# Changing a minibinder, side chain by side chain

The target is a virulence factor domain-containing protein from Rhodobacterales.

Target sequence: MAQITLVYWRDIPAQIIAGKGRRGVKKPLPERFEQAIDRAAMKIGAKDSDAYLAEWRKVAAGEEPGDDAEAAEAVLARILSDYDTARLRALIANDGWEPPSS

Starting binder: SLPEVREIIRKTKEGKYQEALKLLKEYASKDKEMEENLNRFLSYMIKLFGKDKAAEIVMKAVVKIVEKEGAEALKDQFDLLGDVLKRKLAQ

Computed backbone of the complex, before any changes:
Amino acid sequence: MAQITLVYWRDIPAQIIAGKGRRGVKKPLPERFEQAIDRAAMKIGAKDSDAYLAEWRKVAAGEEPGDDAEAAEAVLARILSDYDTARLRALIANDGWEPPSS
Amino acid sequence: SLPEVREIIRKTKEGKYQEALKLLKEYASKDKEMEENLNRFLSYMIKLFGKDKAAEIVMKAVVKIVEKEGAEALKDQFDLLGDVLKRKLAQ
Repeated sequence: MAQITLVYWRDIPAQIIAGKGRRGVKKPLPERFEQAIDRAAMKIGAKDSDAYLAEWRKVAAGEEPGDDAEAAEAVLARILSDYDTARLRALIANDGWEPPSS
Repeated sequence: SLPEVREIIRKTKEGKYQEALKLLKEYASKDKEMEENLNRFLSYMIKLFGKDKAAEIVMKAVVKIVEKEGAEALKDQFDLLGDVLKRKLAQ
């Protein structure tokens, strides 16, 4: 079992950390996630210039079976499935936040 | 120290972002990891927004972090950002 920590900017995921301490596996997400964060952050810069730095956060995301590398790959696959292009575009359009479901 | 952080905040609130950034760099120079992460973050902001806007963004965020969580939180926040931004600066 590996401990999972996710790094977000607002509601956009950026990185997976599997394991504890500096020996944990840090797995960056594909470039489209970074691009989504950059696009949202540039849009916001005109009205809330400090949010880019201030809105990064670590979120404890439970445990995942396998060693650190196997767990990171499994979590990566799940994030890729959950965050398709349409979801990322909606996040960008809503300043990095999940849109209201209703 | 507290007087250094107060001066950084005062300069930022006066809109003197380049002066505030200079003071922040002097403050961060006391901690090698903090200095490296500050430089990494600043380089990324300059790449995205240009030098003048980057200073404004960085200093306003520093003030928000300090007012919310205290000066000691700066190192932890820069460590977090340093890890995220390493790949972006390699391009």

All structures and outcomes here are computed predictions, not laboratory measurements.

## Round 1: Tyr44Asn

The binder's Tyr44, in helix 3, rests against the target's Tyr52. Does Tyr44Asn give the target a stronger partner?

Yes, a far stronger one is predicted, and the change is kept. Asn44 makes no steady contact, but helix 4 gains contacts with target Asp50, Ala51 and Ala54, while links to target Asp48 and Pro28 lapse. Removing the bulky ring may let the binder settle differently.

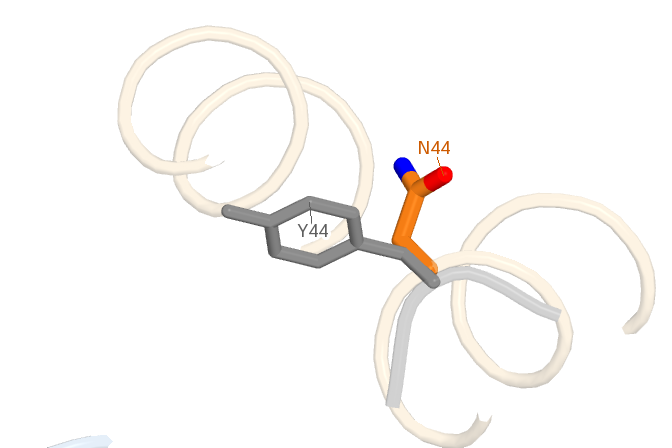
Tyr44Asn, with the old binder laid onto the new pose, has the old side chain gray and the new one orange; target residues, blue elsewhere, are too distant to draw. These views use one predicted model apiece and draw its polar contacts as dashes; the discussion ignores those that don't recur across predictions.

## Round 2: Lys68Phe/Lys88Arg

Binder Lys68 (helix 4) hydrogen-bonds to the target's Ala54 backbone, and Lys88 (helix 5) forms salt bridges with target Glu34 and Asp38. With Lys68Phe/Lys88Arg, is binding predicted to drop?

Yes, so the pair is discarded. Phe68 has no steady partner, and Arg88 only grazes target Lys47. Lost polar contacts at either position could be responsible.

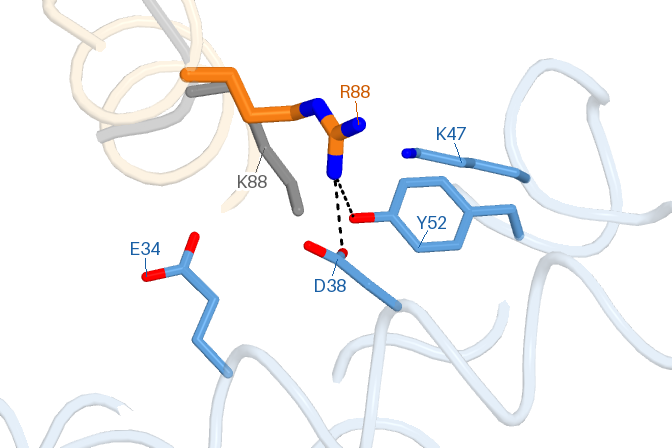
Lys88Arg with target Glu34, Asp38, Lys47 and Tyr52.

## Round 3: Lys64Thr

Binder Lys64, in helix 4, lies against target Asp50, Ala51 and Ala54, pairing with Asp50's charge. Does the Lys64Thr variant hold on more tightly?

Seemingly not; its modelled grip loosens. Thr64 reaches only Ala54, suggesting that lysine's length and charge suit this patch.

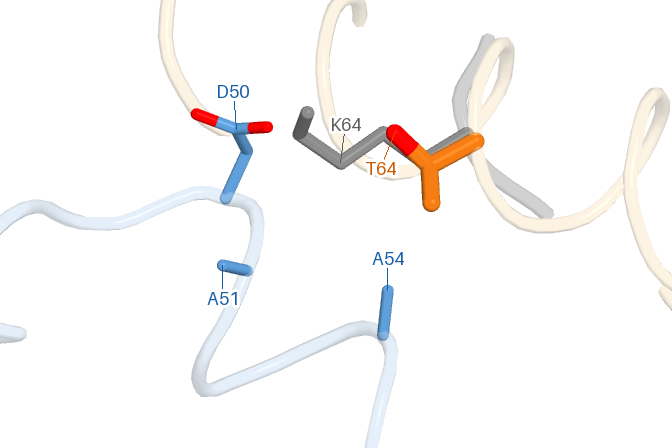
Lys64Thr with target Asp50, Ala51 and Ala54.

## Round 4: Val84Ile

Binder Val84, in helix 5, touches target Trp56. Imagine adding only Val84Ile to the best design so far. How would affinity compare?

Predicted affinity is roughly unchanged, and valine stays. Ile84 meets the same ring, its extra carbon finding no new partner, while binder Arg87 loses its salt bridge to target Glu34.

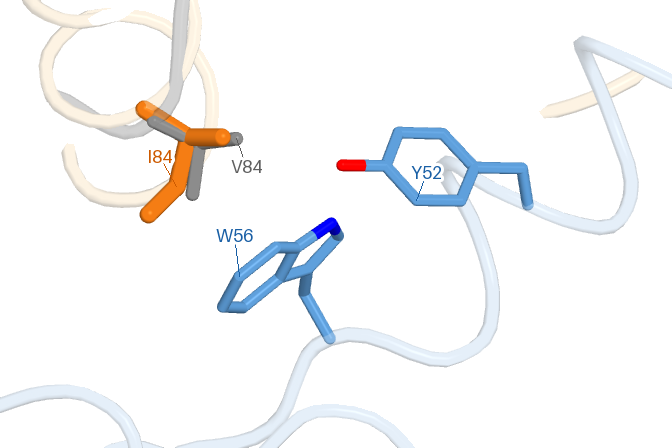
Val84Ile with target Tyr52 and Trp56.

## Round 5: Lys88Arg/Gln91Leu

Binder Lys88 pairs with target Glu34 and Asp38, while Gln91, at the binder's tail, brushes Glu34. Does Lys88Arg/Gln91Leu make a stronger partner?

No, a weaker one is predicted. Arg88 keeps Asp38 and hydrogen-bonds to target Tyr52, but neither new residue holds Glu34. That loss may matter, though the changes' effects cannot be separated.

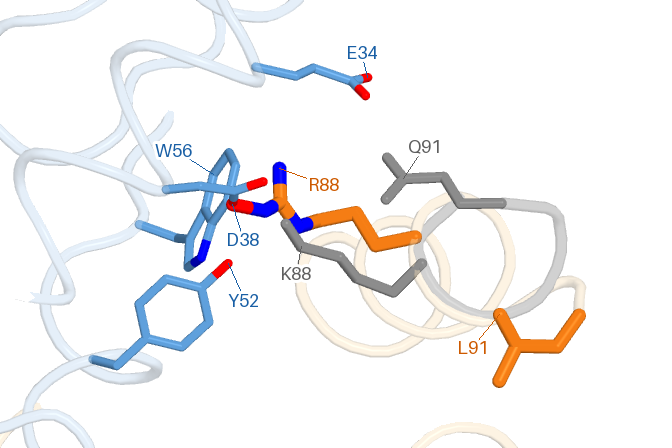
Lys88Arg/Gln91Leu with target Glu34, Asp38, Tyr52 and Trp56.

## Round 6: Ala61Lys/Lys68Phe

In binder helix 4, Ala61 sits against target Asp50, and Lys68 bonds to the target's Ala54 backbone. Assume Ala61Lys/Lys68Phe is introduced. Is binding predicted to drop?

Yes, sharply. The binder can no longer be placed reliably on the target, so contacts cannot explain the result or single out either change.

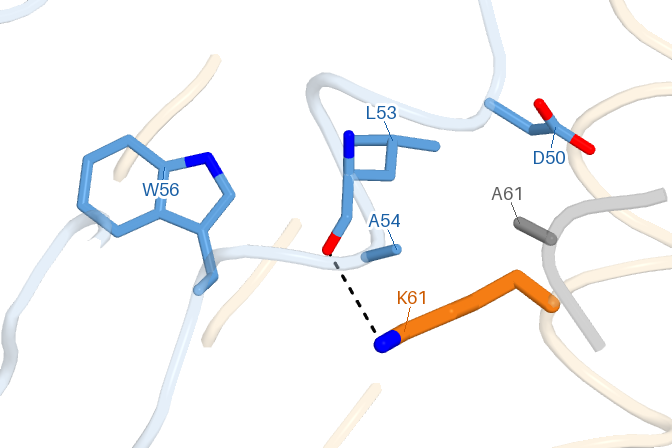
Ala61Lys with target Asp50, Leu53, Ala54 and Trp56.

## Round 7: Glu69Lys/Gln77Met

Binder Glu69 (helix 4) has no steady target contact, and Gln77 (helix 5) hydrogen-bonds to the target's Trp56 backbone. Does Glu69Lys/Gln77Met tighten the hold?

Seemingly yes; the predicted hold is tighter, and both changes are kept. Lys69 now bonds to Trp56's backbone, while Met77 packs against that residue. The pair plausibly adds nonpolar contact without giving up backbone hydrogen bonding.

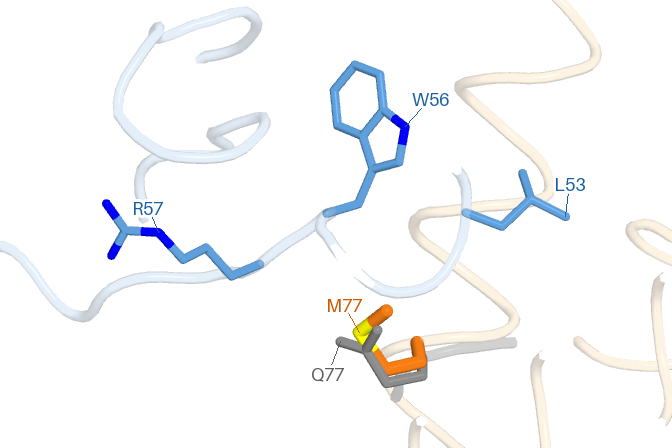
Gln77Met with target Leu53, Trp56 and Arg57.

## Round 8: Lys64Arg/Val84Phe

Binder Lys64 contacts target Asp50, Ala51 and Ala54, and binder Val84 meets target Trp56. How would the affinity of a Lys64Arg/Val84Phe version compare?

It is predicted to be far lower. Arg64 preserves lysine's contacts, and Phe84 reaches target Val7, Ala14 and Gln15 besides Trp56, but binder Ile57 and Arg87 lose target Asp50 and Glu34, respectively. The large ring may crowd the interface, though neither change is tested alone.

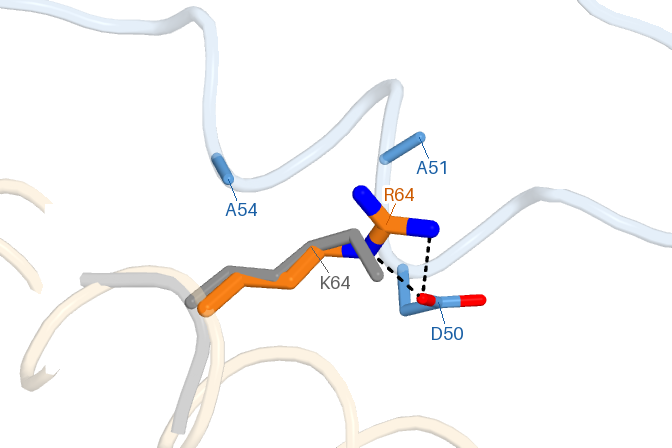
Lys64Arg with target Asp50, Ala51 and Ala54.

## Round 9: Ala61Tyr

Binder Ala61 now touches target Asp50 and Leu53. Would Ala61Tyr give the target a stronger partner?

No, an equivalent one is predicted, and alanine stays. Tyr61 lies against target Leu53 and Ala54, while binder Lys64 and Ile65 lose contact with Ala54. The ring seems to trade one set of contacts for another.

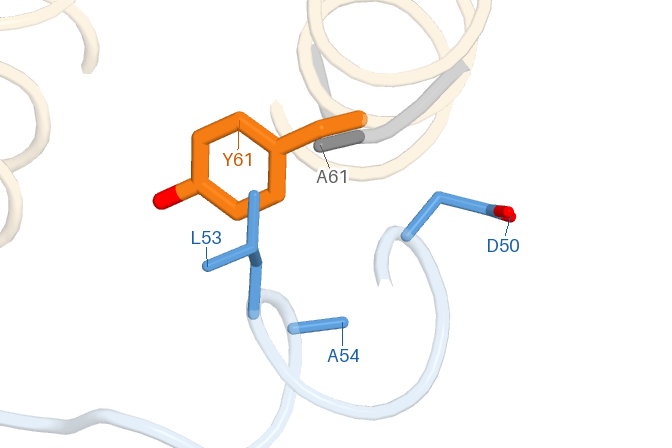
Ala61Tyr with target Asp50, Leu53 and Ala54.

## Round 10: Arg40Phe

Binder Arg40, in helix 3, sits near another positive charge, target Lys26. Suppose Arg40Phe is introduced. Is binding expected to drop?

No, it is expected to stay level, and arginine remains. Phe40 removes the like-charge pairing but finds no steady contact, suggesting that the repulsion costs little.

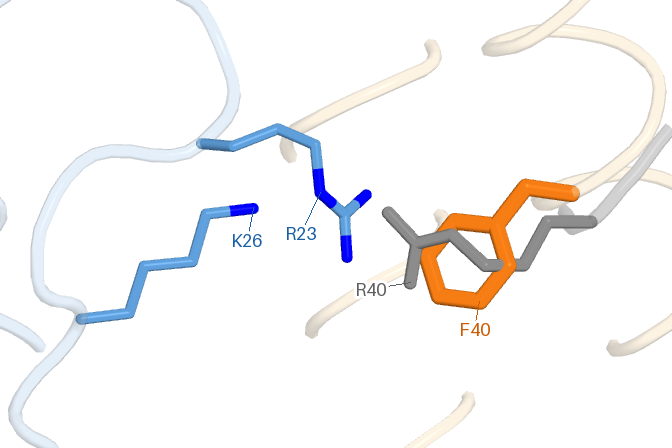
Arg40Phe with target Arg23 and Lys26.

## Round 11: Lys88Leu

Binder Lys88 bridges target Glu34 and Asp38. Does the Lys88Leu variant grip more tightly?

Seemingly not; its computed grip loosens. Leu88 makes no lasting contact, and binder Asp79 also loses its salt bridge to target Lys26. An uncharged side chain probably has little to offer the acidic patch.

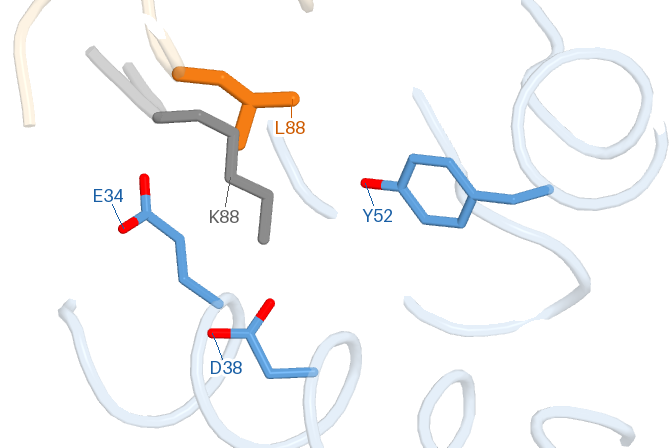
Lys88Leu with target Glu34, Asp38 and Tyr52.

## Round 12: Phe49Gly/Leu81Ala

Binder Phe49 (helix 3) skims target Ser49, and Leu81 (helix 5) nestles against target Leu53 and Trp56. Picture a Phe49Gly/Leu81Ala version. How would its affinity compare?

Predicted affinity is far lower. Gly49 has no steady contact, and Ala81 scarcely reaches Leu53. A gap in the hydrophobic packing is a likely cause, although glycine could also destabilize helix 3.

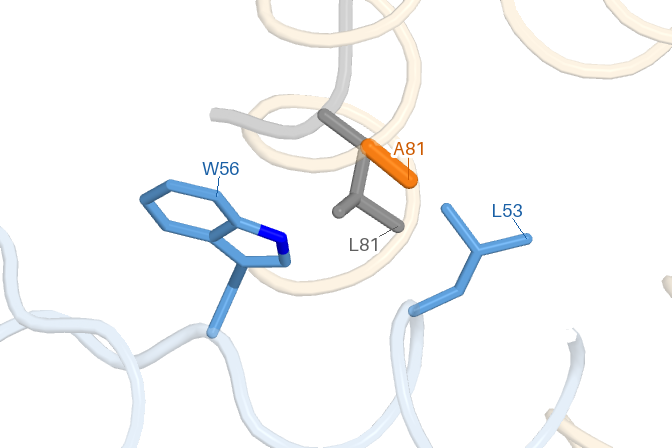
Leu81Ala with target Leu53 and Trp56.

## Round 13: Asn37Asp

Binder Asn37, in helix 3, has no steady contact with the target. Does Asn37Asp make a stronger partner than the best design so far?

Yes, a stronger one is predicted, and the change is kept. Asp37 forms a salt bridge with target Arg22, and binder Phe49 and Asp83 pick up target Asp48 and Gln15, respectively. Since size hardly changes, the new negative charge is the likely reason.

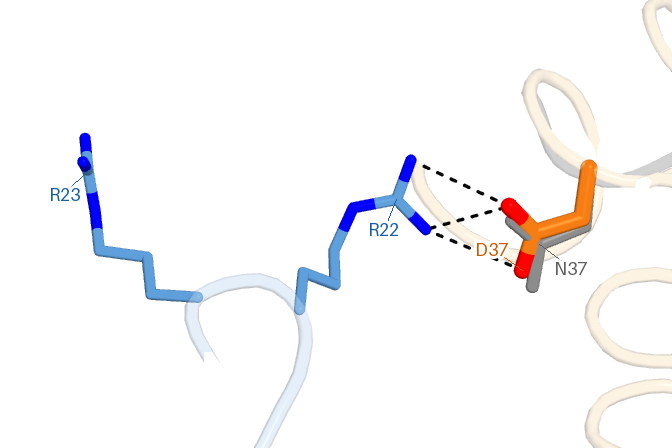
Asn37Asp with target Arg22 and Arg23.

## Round 14: Ala71Pro

Binder Ala71, in helix 5, makes no lasting target contact. With Ala71Pro, is binding predicted to fall?

No, it is predicted to stay level, and alanine remains. Pro71 is also out of contact. Proline often breaks helices, but is probably tolerated this near the start of one.

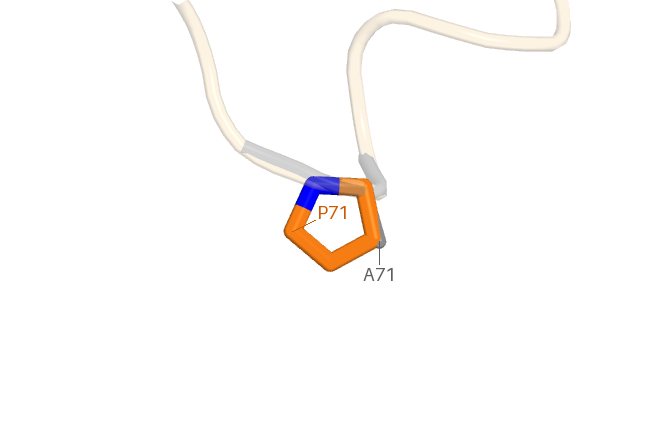
Ala71Pro, with no target residue close enough to draw.

## Round 15: Met77Gln

Binder Met77 leans on target Trp56. Does the Met77Gln variant hold on more tightly?

Seemingly not; the predicted hold weakens. Gln77 regains its bond to Trp56's backbone in place of methionine's packing. Because binder Lys69 is still present, this isolates a benefit of Met77, probably its nonpolar contact.

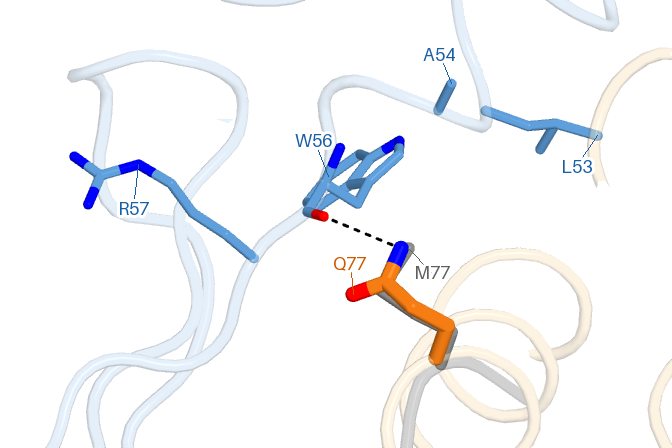
Met77Gln with target Leu53, Ala54, Trp56 and Arg57.

## Round 16: Asp37Ala

Binder Asp37 pairs with target Arg22. If Asp37Ala were the only difference, how would affinity compare?

Computed affinity is lower. Ala37 loses the salt bridge, and binder Glu33 also leaves Arg22. Both alanine and asparagine trail aspartate, which points to charge.

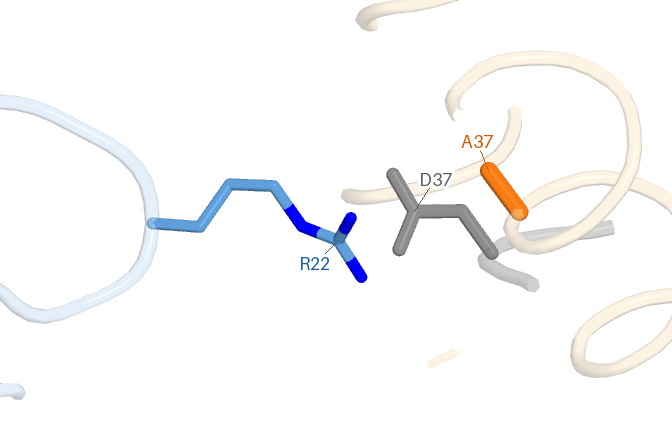
Asp37Ala with target Arg22.

## Round 17: Arg87Ala

Binder Arg87, in helix 5, hydrogen-bonds to target Gln15 and forms a salt bridge with target Glu34. Does Arg87Ala offer the target a stronger partner?

No, a weaker one is predicted. Ala87 reaches neither residue, and binder Asp83 loses Gln15. Binder Lys88 and Gln91 take up Glu34, apparently without making up the loss.

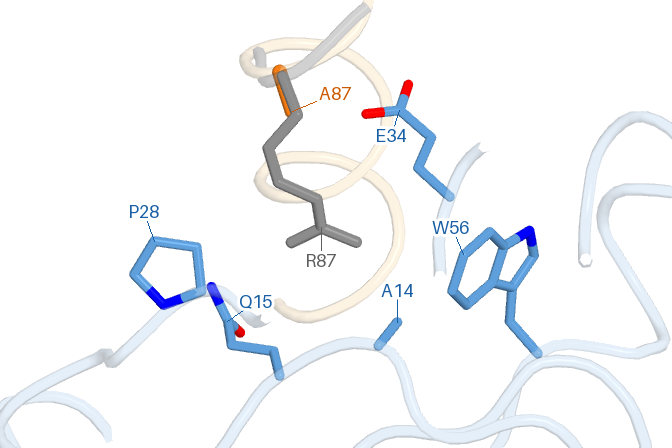
Arg87Ala with target Gln15, Pro28 and Glu34.

## Round 18: Glu36Asp

Binder Glu36, in helix 3, also forms a salt bridge with target Arg22. Assume Glu36Asp is made. Is binding predicted to drop?

No, it is predicted to hold steady, and glutamate stays. The shorter Asp36 loses the bridge, but neighbouring Asp37 may be enough to satisfy Arg22.

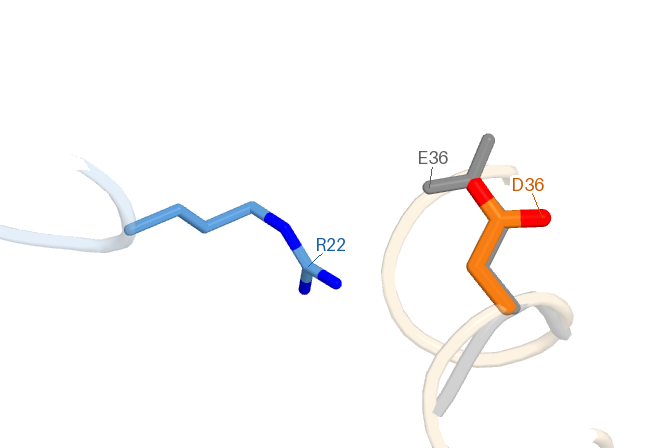
Glu36Asp with target Arg22.

## Round 19: Arg87Gln

Binder Arg87 links target Gln15 and Glu34. Does the Arg87Gln variant cling more tightly?

Seemingly not; its modelled grip loosens. Gln87 only brushes target Gln15 and Pro28, and binder Asp83 again loses Gln15. Polarity alone apparently cannot replace arginine's reach and charge.

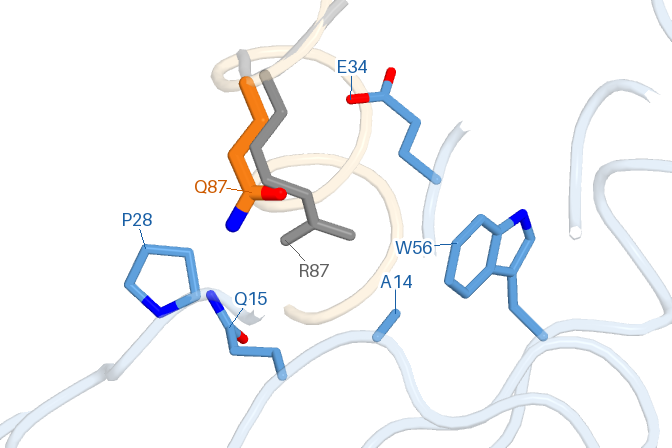
Arg87Gln with target Gln15, Pro28 and Glu34.

## What this target wants from a binder

The best design overall carries Asn37Asp/Tyr44Asn/Glu69Lys/Gln77Met. It has a confidently modelled interface and is predicted to bind far better than the start.

Its sequence: SLPEVREIIRKTKEGKYQEALKLLKEYASKDKEMEEDLNRFLSNMIKLFGKDKAAEIVMKAVVKIVEKKGAEALKDMFDLLGDVLKRKLAQ

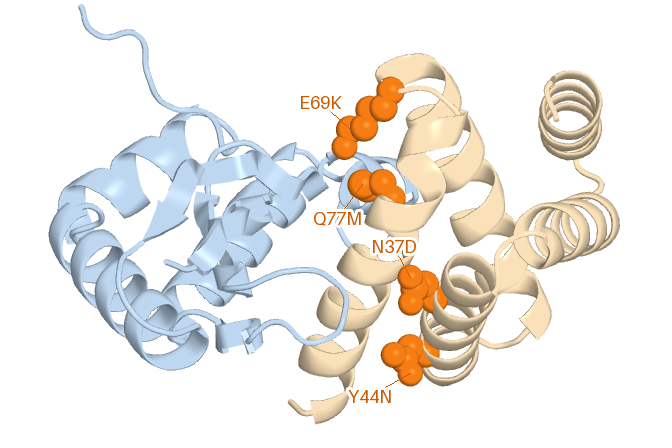
The whole final complex, with the target pale blue, the binder pale orange and side chains that differ from the start as orange spheres.

The predictions favour a nonpolar centre, with binder Phe41, Met45, Met77, Leu80, Leu81 and Val84 covering target Leu53 and Trp56. Methionine does better than glutamine at binder position 77, and either valine or isoleucine serves at 84. At 44, asparagine is strongly preferred to tyrosine despite making no steady contact.

Around that centre, they favour complementary charges on the binder: Asp37 for target Arg22, Lys64 for target Asp50, Arg87 for target Glu34 and nearby Gln15, and Lys88 for the target's Glu34 and Asp38 patch. Binder Lys69 bonds to the target's Trp56 backbone, though its separate value is untested.

They argue against neutral replacements at binder positions 37, 64, 87 and 88. Phenylalanine at 68 or 84, arginine at 64 or 88, lysine at 61, leucine at 91 and trimming Phe49 or Leu81 also warrant caution, although each is tried only as part of a pair.